Scientist: This site on a YcfA-like protein from Cyanobacteriota mixes polar and charged groups with greasy side chains, across strands and a neighbouring helix. How can an antibody Fv cover the nonpolar parts while giving the polar ones partners to replace water?

The target sequence is: MTKLTKLVKRFLSEPSELRFSEVYSLLNAFGYQEIRSSGSHHIFRNAQGQNLVVPKTGGKMVKRTYIKQIVYFLELEKWYAEHQDET

The starting Fv is: VH: EVQLVQSGAEVKKPGASVKVSCKASGYNFPFFAMHWVRQAPGQGLEWIGYIYPLDGETTYRRKFQGRVTMTADTSTSTVYMELSSLRSEDTAVYYCARNLNIMIEQFSFDYWGQGTLVTVSS VL: DVQVTQSPSSLSASVGDRVTITCRSSQSIIDIFGINLLSWYLHKPGKAPQLLIYEASLRLSGVPDRFSGSGSGTDFTLTISSLQPEDFATYYCQQSYGGRVTFGQGTKVEIK

Co-folded model of the target and the binder:
Amino acid sequence: MTKLTKLVKRFLSEPSELRFSEVYSLLNAFGYQEIRSSGSHHIFRNAQGQNLVVPKTGGKMVKRTYIKQIVYFLELEKWYAEHQDET
Amino acid sequence: EVQLVQSGAEVKKPGASVKVSCKASGYNFPFFAMHWVRQAPGQGLEWIGYIYPLDGETTYRRKFQGRVTMTADTSTSTVYMELSSLRSEDTAVYYCARNLNIMIEQFSFDYWGQGTLVTVSS
Amino acid sequence: DVQVTQSPSSLSASVGDRVTITCRSSQSIIDIFGINLLSWYLHKPGKAPQLLIYEASLRLSGVPDRFSGSGSGTDFTLTISSLQPEDFATYYCQQSYGGRVTFGQGTKVEIK
């Protein structure tokens, strides 16, 4: 199981929170790069020029509500099912 | 492959209501605000308001407050706009338009429906 | 409400001309991230508007590079470096500051 597949699996468990660095890494792997921030809010942009905001709480964490939204938005269940085949 | 397909033209009498649909495909429907914009004959573009399909939250231009209702059905990826107490000045082409950005109030409309002509005649 | 005003209301030009359209907002439209919430559209009769420029200066994928946007805060410009036959249309600027949208009154670009 790759590092990315393990990270996606953690998102699919929908924990109460994840580290912002983990959300950052997942978003980067799915083509989103941080372009700006203001306070606790971080904007990511994809190759199509679309912006997405991620709020950070307690200086380092992202709460379950936003984890759920990322799981749904990126269709991580479908992605995980398609990437379970390891040679 | 993003598509917004609107319902057909409507002819209404003053005082009636009209409900226009906009069926979305090719993207993650709930996470993008859907806006409605109209253009009356010989006029510019006029924004009506928007809905976030994820939670059903709406914002309407003050002028339309109390006459417009927007709803979304995530199971069919369809947004509806209902305009009541119609007047002749409501005659226009009505467009649905998707916001480019994802769950953020930075609105630019990268995909538009084909438009729905609503004619209000006495 | 934030108003946006375009200049000129119409212009006549020939194929190959450089065209400049201005848009002025009644207040700054920079959001908390420092992003200018201004877009430019091309609109032809019988068709839906087409997004050309967003965030004042970003060209939408597939838009020809003869279209460029510039400006910040209250004063914005759309430039067409070499007008083509398909560019004769009405152009609108649009702001979205505070989650509320207004369009400029439009600029009609006509063949000379």

Colleague: We can compare mutants with the reference, meaning the best design so far. All structures and shifts in binding here come from computation, not experiment. HC and LC mark the binder's heavy and light chains, each numbered sequentially.

Scientist: What does the swap HC D55N do?

Colleague: It is expected to help, and this mutant becomes the reference. Neither the aspartate nor the asparagine, in CDR-H2, makes steady contact with the target. The swap removes a negative charge with little change in shape, so an electrostatic effect is possible, but the contacts don't explain the gain.

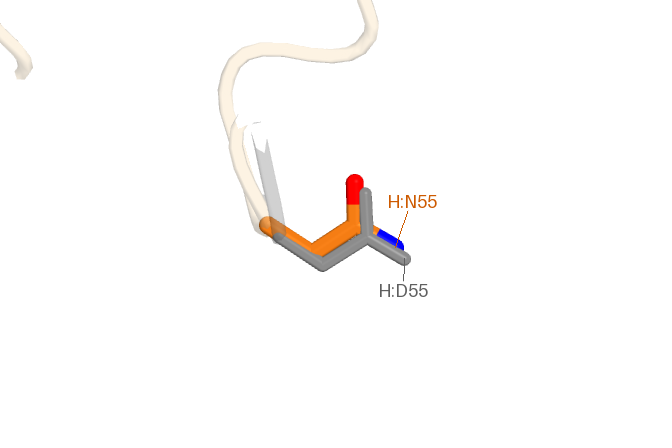
Close-up of HC D55N, with the old side chain gray and the new one orange; target residues, blue in close-ups, are too distant to appear here. In every panel, a dashed line is a polar contact in that particular model; the description keeps to bonds found in a majority of the models.

Scientist: And HC Y52L, in the same loop?

Colleague: Predicted binding stays about level, so the reference keeps its tyrosine. An aromatic ring gives way to a smaller aliphatic side chain, and neither settles against the target.

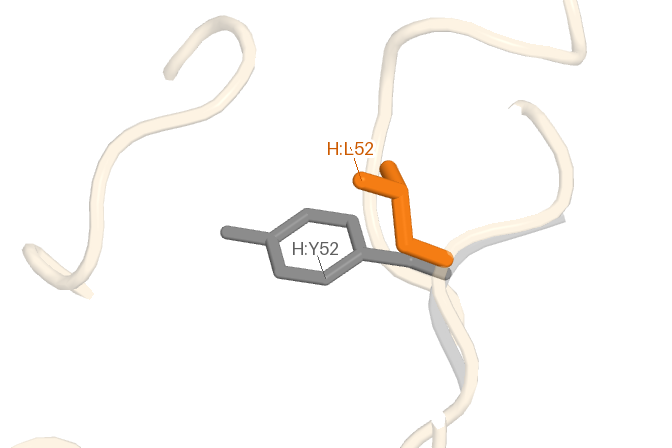
HC Y52L, with no target residue near enough to draw.

Scientist: What about HC A33S, in CDR-H1?

Colleague: It is expected to make little difference and is not kept. Serine adds a hydroxyl, but like alanine it finds no lasting partner on the target.

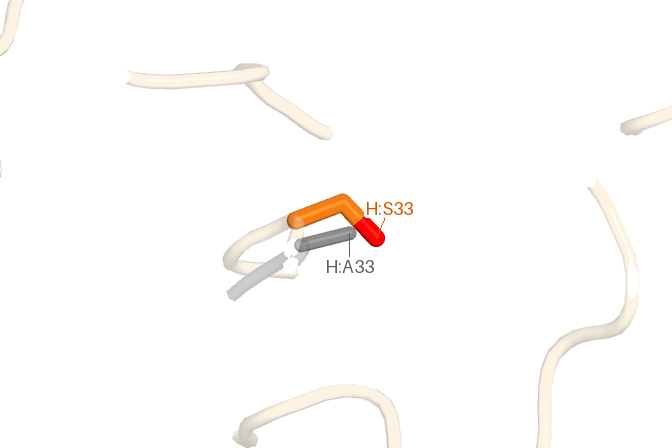
HC A33S, with no target residue in range.

Scientist: How does HC Y52L/E57G/L100H fare?

Colleague: Together these swaps are expected to help, and all three enter the reference. In CDR-H3, HC L100 rests against target Q50 and hydrogen-bonds to it through its own backbone. Histidine keeps that arrangement, lies against target G49, and adds hydrogen bonds to the backbone of target Q48 and G49, which a leucine side chain cannot make. Elsewhere, HC N28 loses its bond to the target Y72 backbone, and HC I104 leaves target I43.

The two CDR-H2 positions have no steady target contact before or after. That makes histidine a tempting explanation, but this mutant doesn't isolate it.

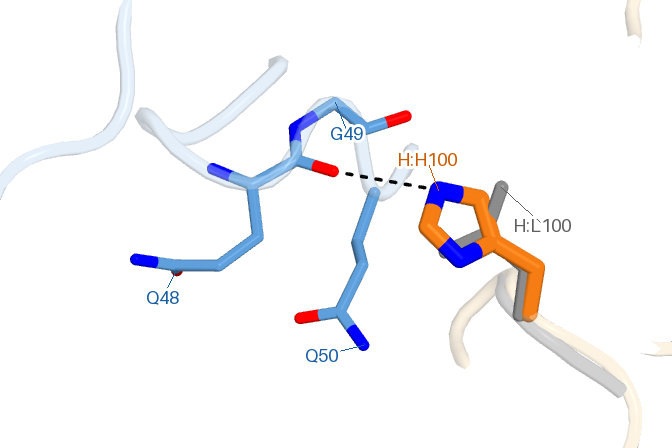
HC L100H beside target Q48, G49 and Q50.

Scientist: What happens with LC I35Y, in CDR-L1?

Colleague: That is expected to hurt badly, so isoleucine stays. LC I35 leans on target R36, while tyrosine reaches target I35 and I43 as well. Meanwhile HC L54 loses contact with target Y72. Perhaps the larger ring shifts how the Fv sits, although the local contacts alone don't account for the drop.

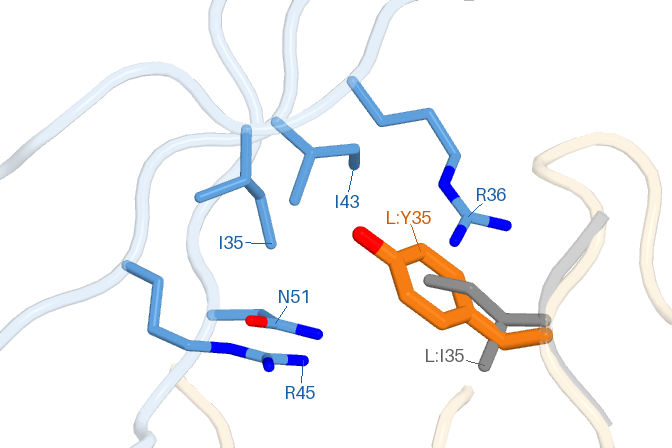
LC I35Y with target I35, R36, I43, R45 and N51.

Scientist: Suppose HC A33S goes into the present reference?

Colleague: This time it is expected to help, and it is carried forward. Neither residue engages the target steadily, so the contacts offer no reason. The hydroxyl may suit the loops better once HC Y52L/E57G/L100H is present, but that is an inference.

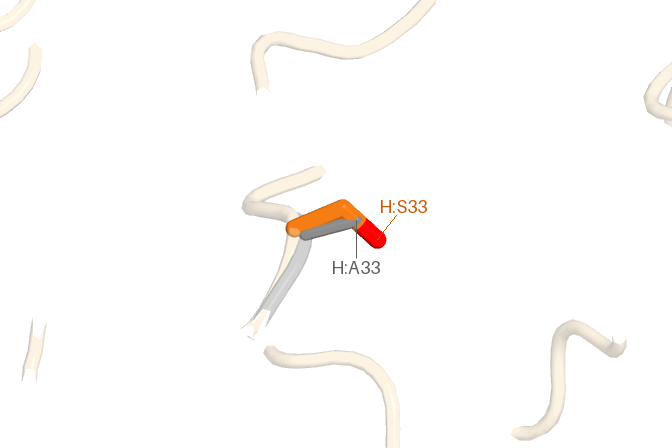
HC A33S, again without a target residue close enough to show.

Scientist: What of HC H100L/E105D with LC L58R?

Colleague: The combination is expected neither to help nor to hurt much, and the reference stands. Leucine gives up histidine's bonds to the target Q48 and G49 backbone, while HC F32 gains contact with target Q50. HC 105 has no steady target partner either way. In CDR-L2, LC L58 only grazes target R45, whereas arginine lies against it, bringing like charges together. Gains and losses may cancel, but histidine at HC 100 does not appear indispensable.

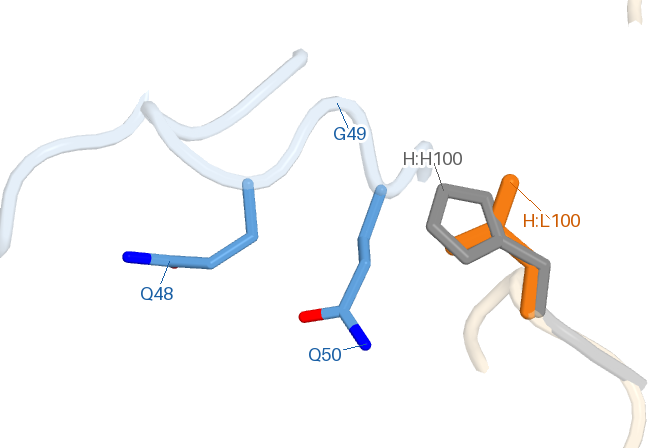
HC H100L beside target Q48, G49 and Q50.

Scientist: And HC H100L/I102V with LC Y97L?

Colleague: This mutant is expected to hurt binding greatly and is set aside. HC I102, in CDR-H3, nestles among target Y32, Q50, L52 and F73, pairing backbone to backbone with target N51. Valine, one carbon shorter, keeps the pairing but no longer reaches target Y32 or Q50. The histidine's side-chain bonds also go, while LC 97, in CDR-L3, makes no steady target contact in either form.

Elsewhere, HC I104 leaves target N51, and LC F33 trades packing against target V53 for R36. A poorly filled hydrophobic patch is plausible, but the blame can't be assigned to one swap.

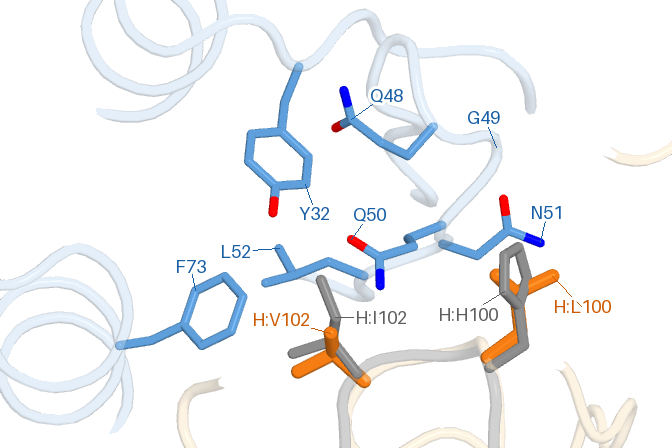
HC H100L/I102V with target Y32, Q48 through L52, and F73.

Scientist: How about HC I102R with LC I32N/L58T?

Colleague: They are expected to hurt severely, and none is kept. No reliable bound arrangement emerges, so the new contacts are unknown. In the reference, HC I102 occupies its largely nonpolar patch, LC I32 touches target S38 and bonds to it through its own backbone, and LC L58 brushes target R45. Burying arginine's charge in that patch could be costly, though the light-chain swaps may contribute.

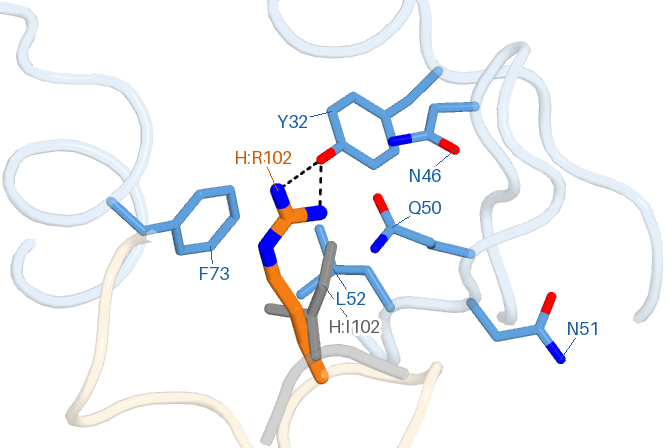
HC I102R with target Y32, N46, Q50, N51, L52 and F73.

Scientist: What does HC F31L do on its own?

Colleague: It is expected to hurt a great deal, so phenylalanine remains. Both side chains, in CDR-H1, meet Y72 and F73 on the target helix. With leucine, however, HC F32 loses target F73 and HC I102 loses target Y32, while HC N28 moves its hydrogen bonding from target F73 to Y72. The broad, flat ring probably fits these aromatics in a way that also seats its neighbours.

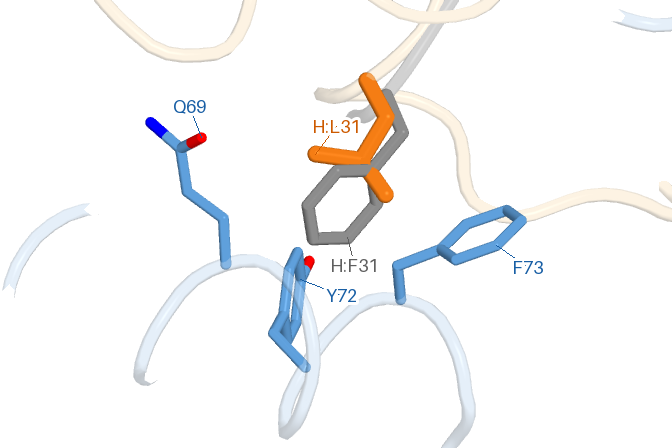
HC F31L facing target Q69, Y72 and F73.

Scientist: And nearby, HC N28K?

Colleague: Little change is expected, and the reference keeps asparagine. Its hydrogen bond to the target F73 backbone gives way to lysine lying along target F73 and E75, with a salt bridge to the latter. HC M103 also loses touch with target Q69. Salt bridges cost both partners some hydration, which may be why this looks like an even trade.

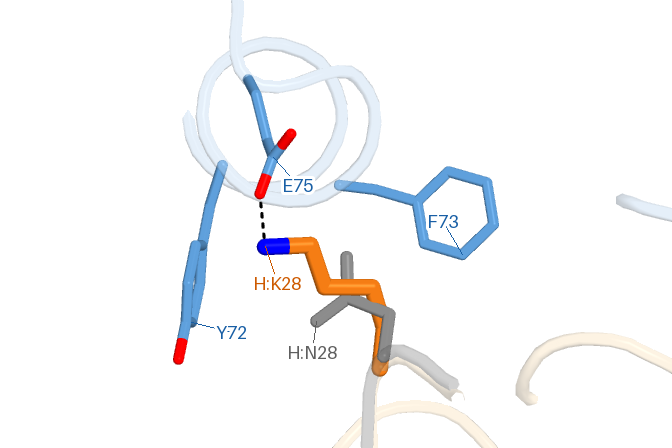
HC N28K near target Y72, F73 and E75.

Scientist: What comes of HC I102V/I104F/F109L, all in CDR-H3?

Colleague: The set is expected to hurt heavily and is dropped. Valine again falls short of target Y32 and Q50. Phenylalanine at HC 104 keeps isoleucine's contacts with target N51 and V53 and adds target I43, but LC F33 loses target V53, possibly through crowding. HC 109 has no stable target contact either way, and HC L54 gains target Q69. The shortened HC 102 is again a suspect, without being isolated.

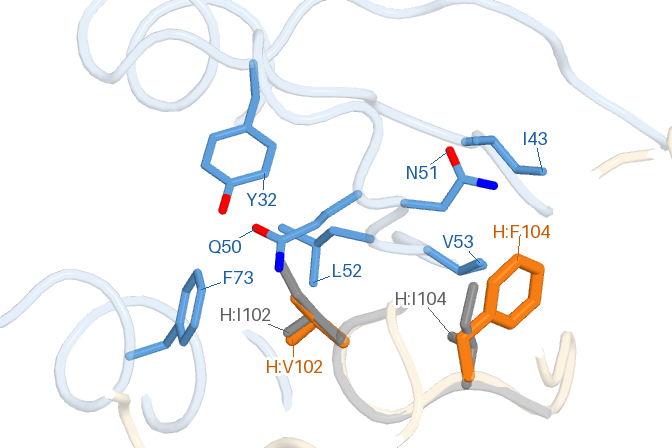
HC I102V/I104F with target Y32, I43, Q50 through V53, and F73.

Scientist: What about LC E55S, in CDR-L2?

Colleague: By itself, this swap is expected to hurt sharply, so glutamate is retained. LC E55 forms a salt bridge with target R45 and a hydrogen bond with target N51, and serine holds neither. It is short and uncharged, so the likely cause is losing both the reach and the complementary charge.

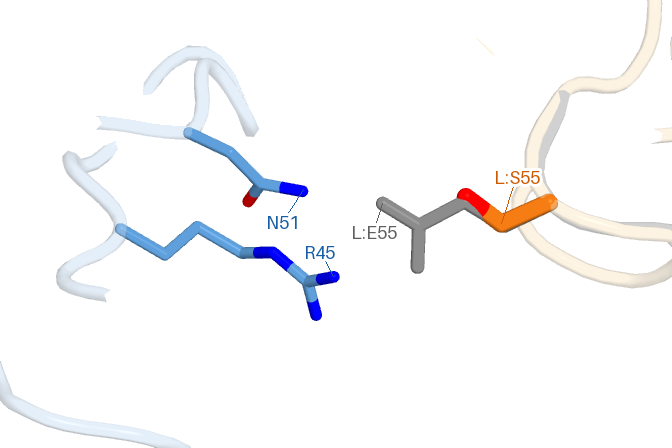
LC E55S opposite target R45 and N51.

Scientist: And HC G57D/I102V with LC I32E?

Colleague: These are expected to hurt by a wide margin, leaving the reference unchanged. Valine once more loses target Y32 and Q50. Glutamate at LC 32 preserves the packing and backbone bond with target S38, and HC 57 still has no steady target partner. HC I104 shifts from target N51 to I43, and LC F33 from target V53 to R36. Every mutant containing HC I102V fares poorly, though here the added negative charges could matter too.

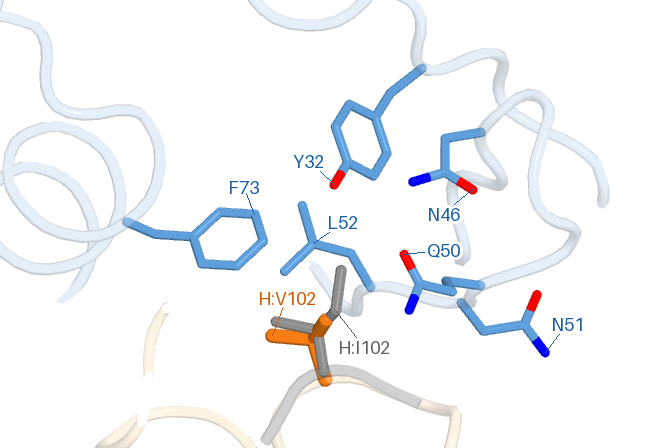
HC I102V among target Y32, N46, Q50, N51, L52 and F73.

Scientist: How does HC F31K compare with the reference?

Colleague: Lysine is expected to hurt greatly and is not adopted. It still touches target Y72 and F73, presumably through its hydrocarbon stem, but HC I102 loses target Y32, as it does with HC F31L. Since uncharged leucine also does poorly, the missing ring is a more consistent explanation than charge alone.

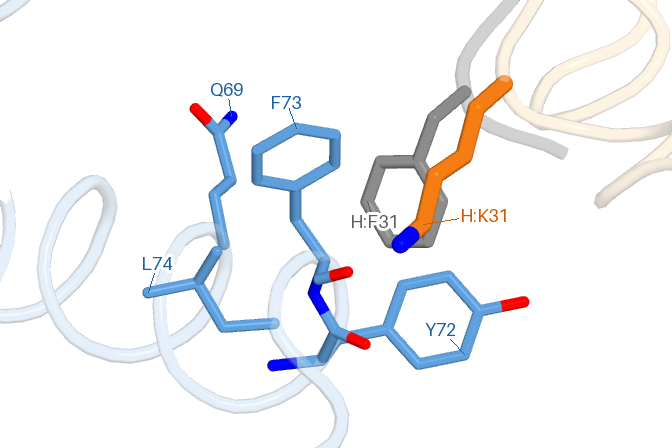
HC F31K facing target Q69, Y72, F73 and L74.

Scientist: Which design comes out best overall?

Colleague: The one carrying HC A33S/Y52L/D55N/E57G/L100H, with the light chain unchanged. It is predicted to bind far better than the start, and its interface is modelled with confidence.

Its sequence is: VH: EVQLVQSGAEVKKPGASVKVSCKASGYNFPFFSMHWVRQAPGQGLEWIGYILPLNGGTTYRRKFQGRVTMTADTSTSTVYMELSSLRSEDTAVYYCARNHNIMIEQFSFDYWGQGTLVTVSS VL: DVQVTQSPSSLSASVGDRVTITCRSSQSIIDIFGINLLSWYLHKPGKAPQLLIYEASLRLSGVPDRFSGSGSGTDFTLTISSLQPEDFATYYCQQSYGGRVTFGQGTKVEIK

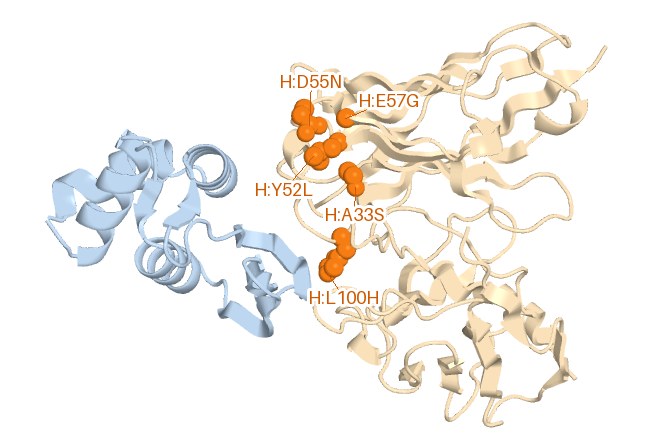
The whole final complex, with the target pale blue, the binder pale orange and the side chains that differ from the start as orange spheres.

Scientist: So what does this target want from a binder?

Colleague: The predictions most clearly favor an aromatic ring at HC 31 against target Y72 and F73, and glutamate at LC 55 to meet target R45 and N51. They also favor isoleucine at HC 102, filling the patch around target Y32, L52 and F73, though that evidence comes only from combined swaps. LC F33 covers the target strands near H41 and I43, but no mutant tests it.

Histidine at HC 100 suits the target backbone at Q48 and G49, with its own contribution uncertain, and HC 28 accepts asparagine or lysine. Away from direct contact, the predictions prefer HC N55 and, depending on the background, HC S33. They argue against leucine or lysine at HC 31, serine at LC 55, a bulky tyrosine at LC 35, and probably a shorter or charged side chain at HC 102.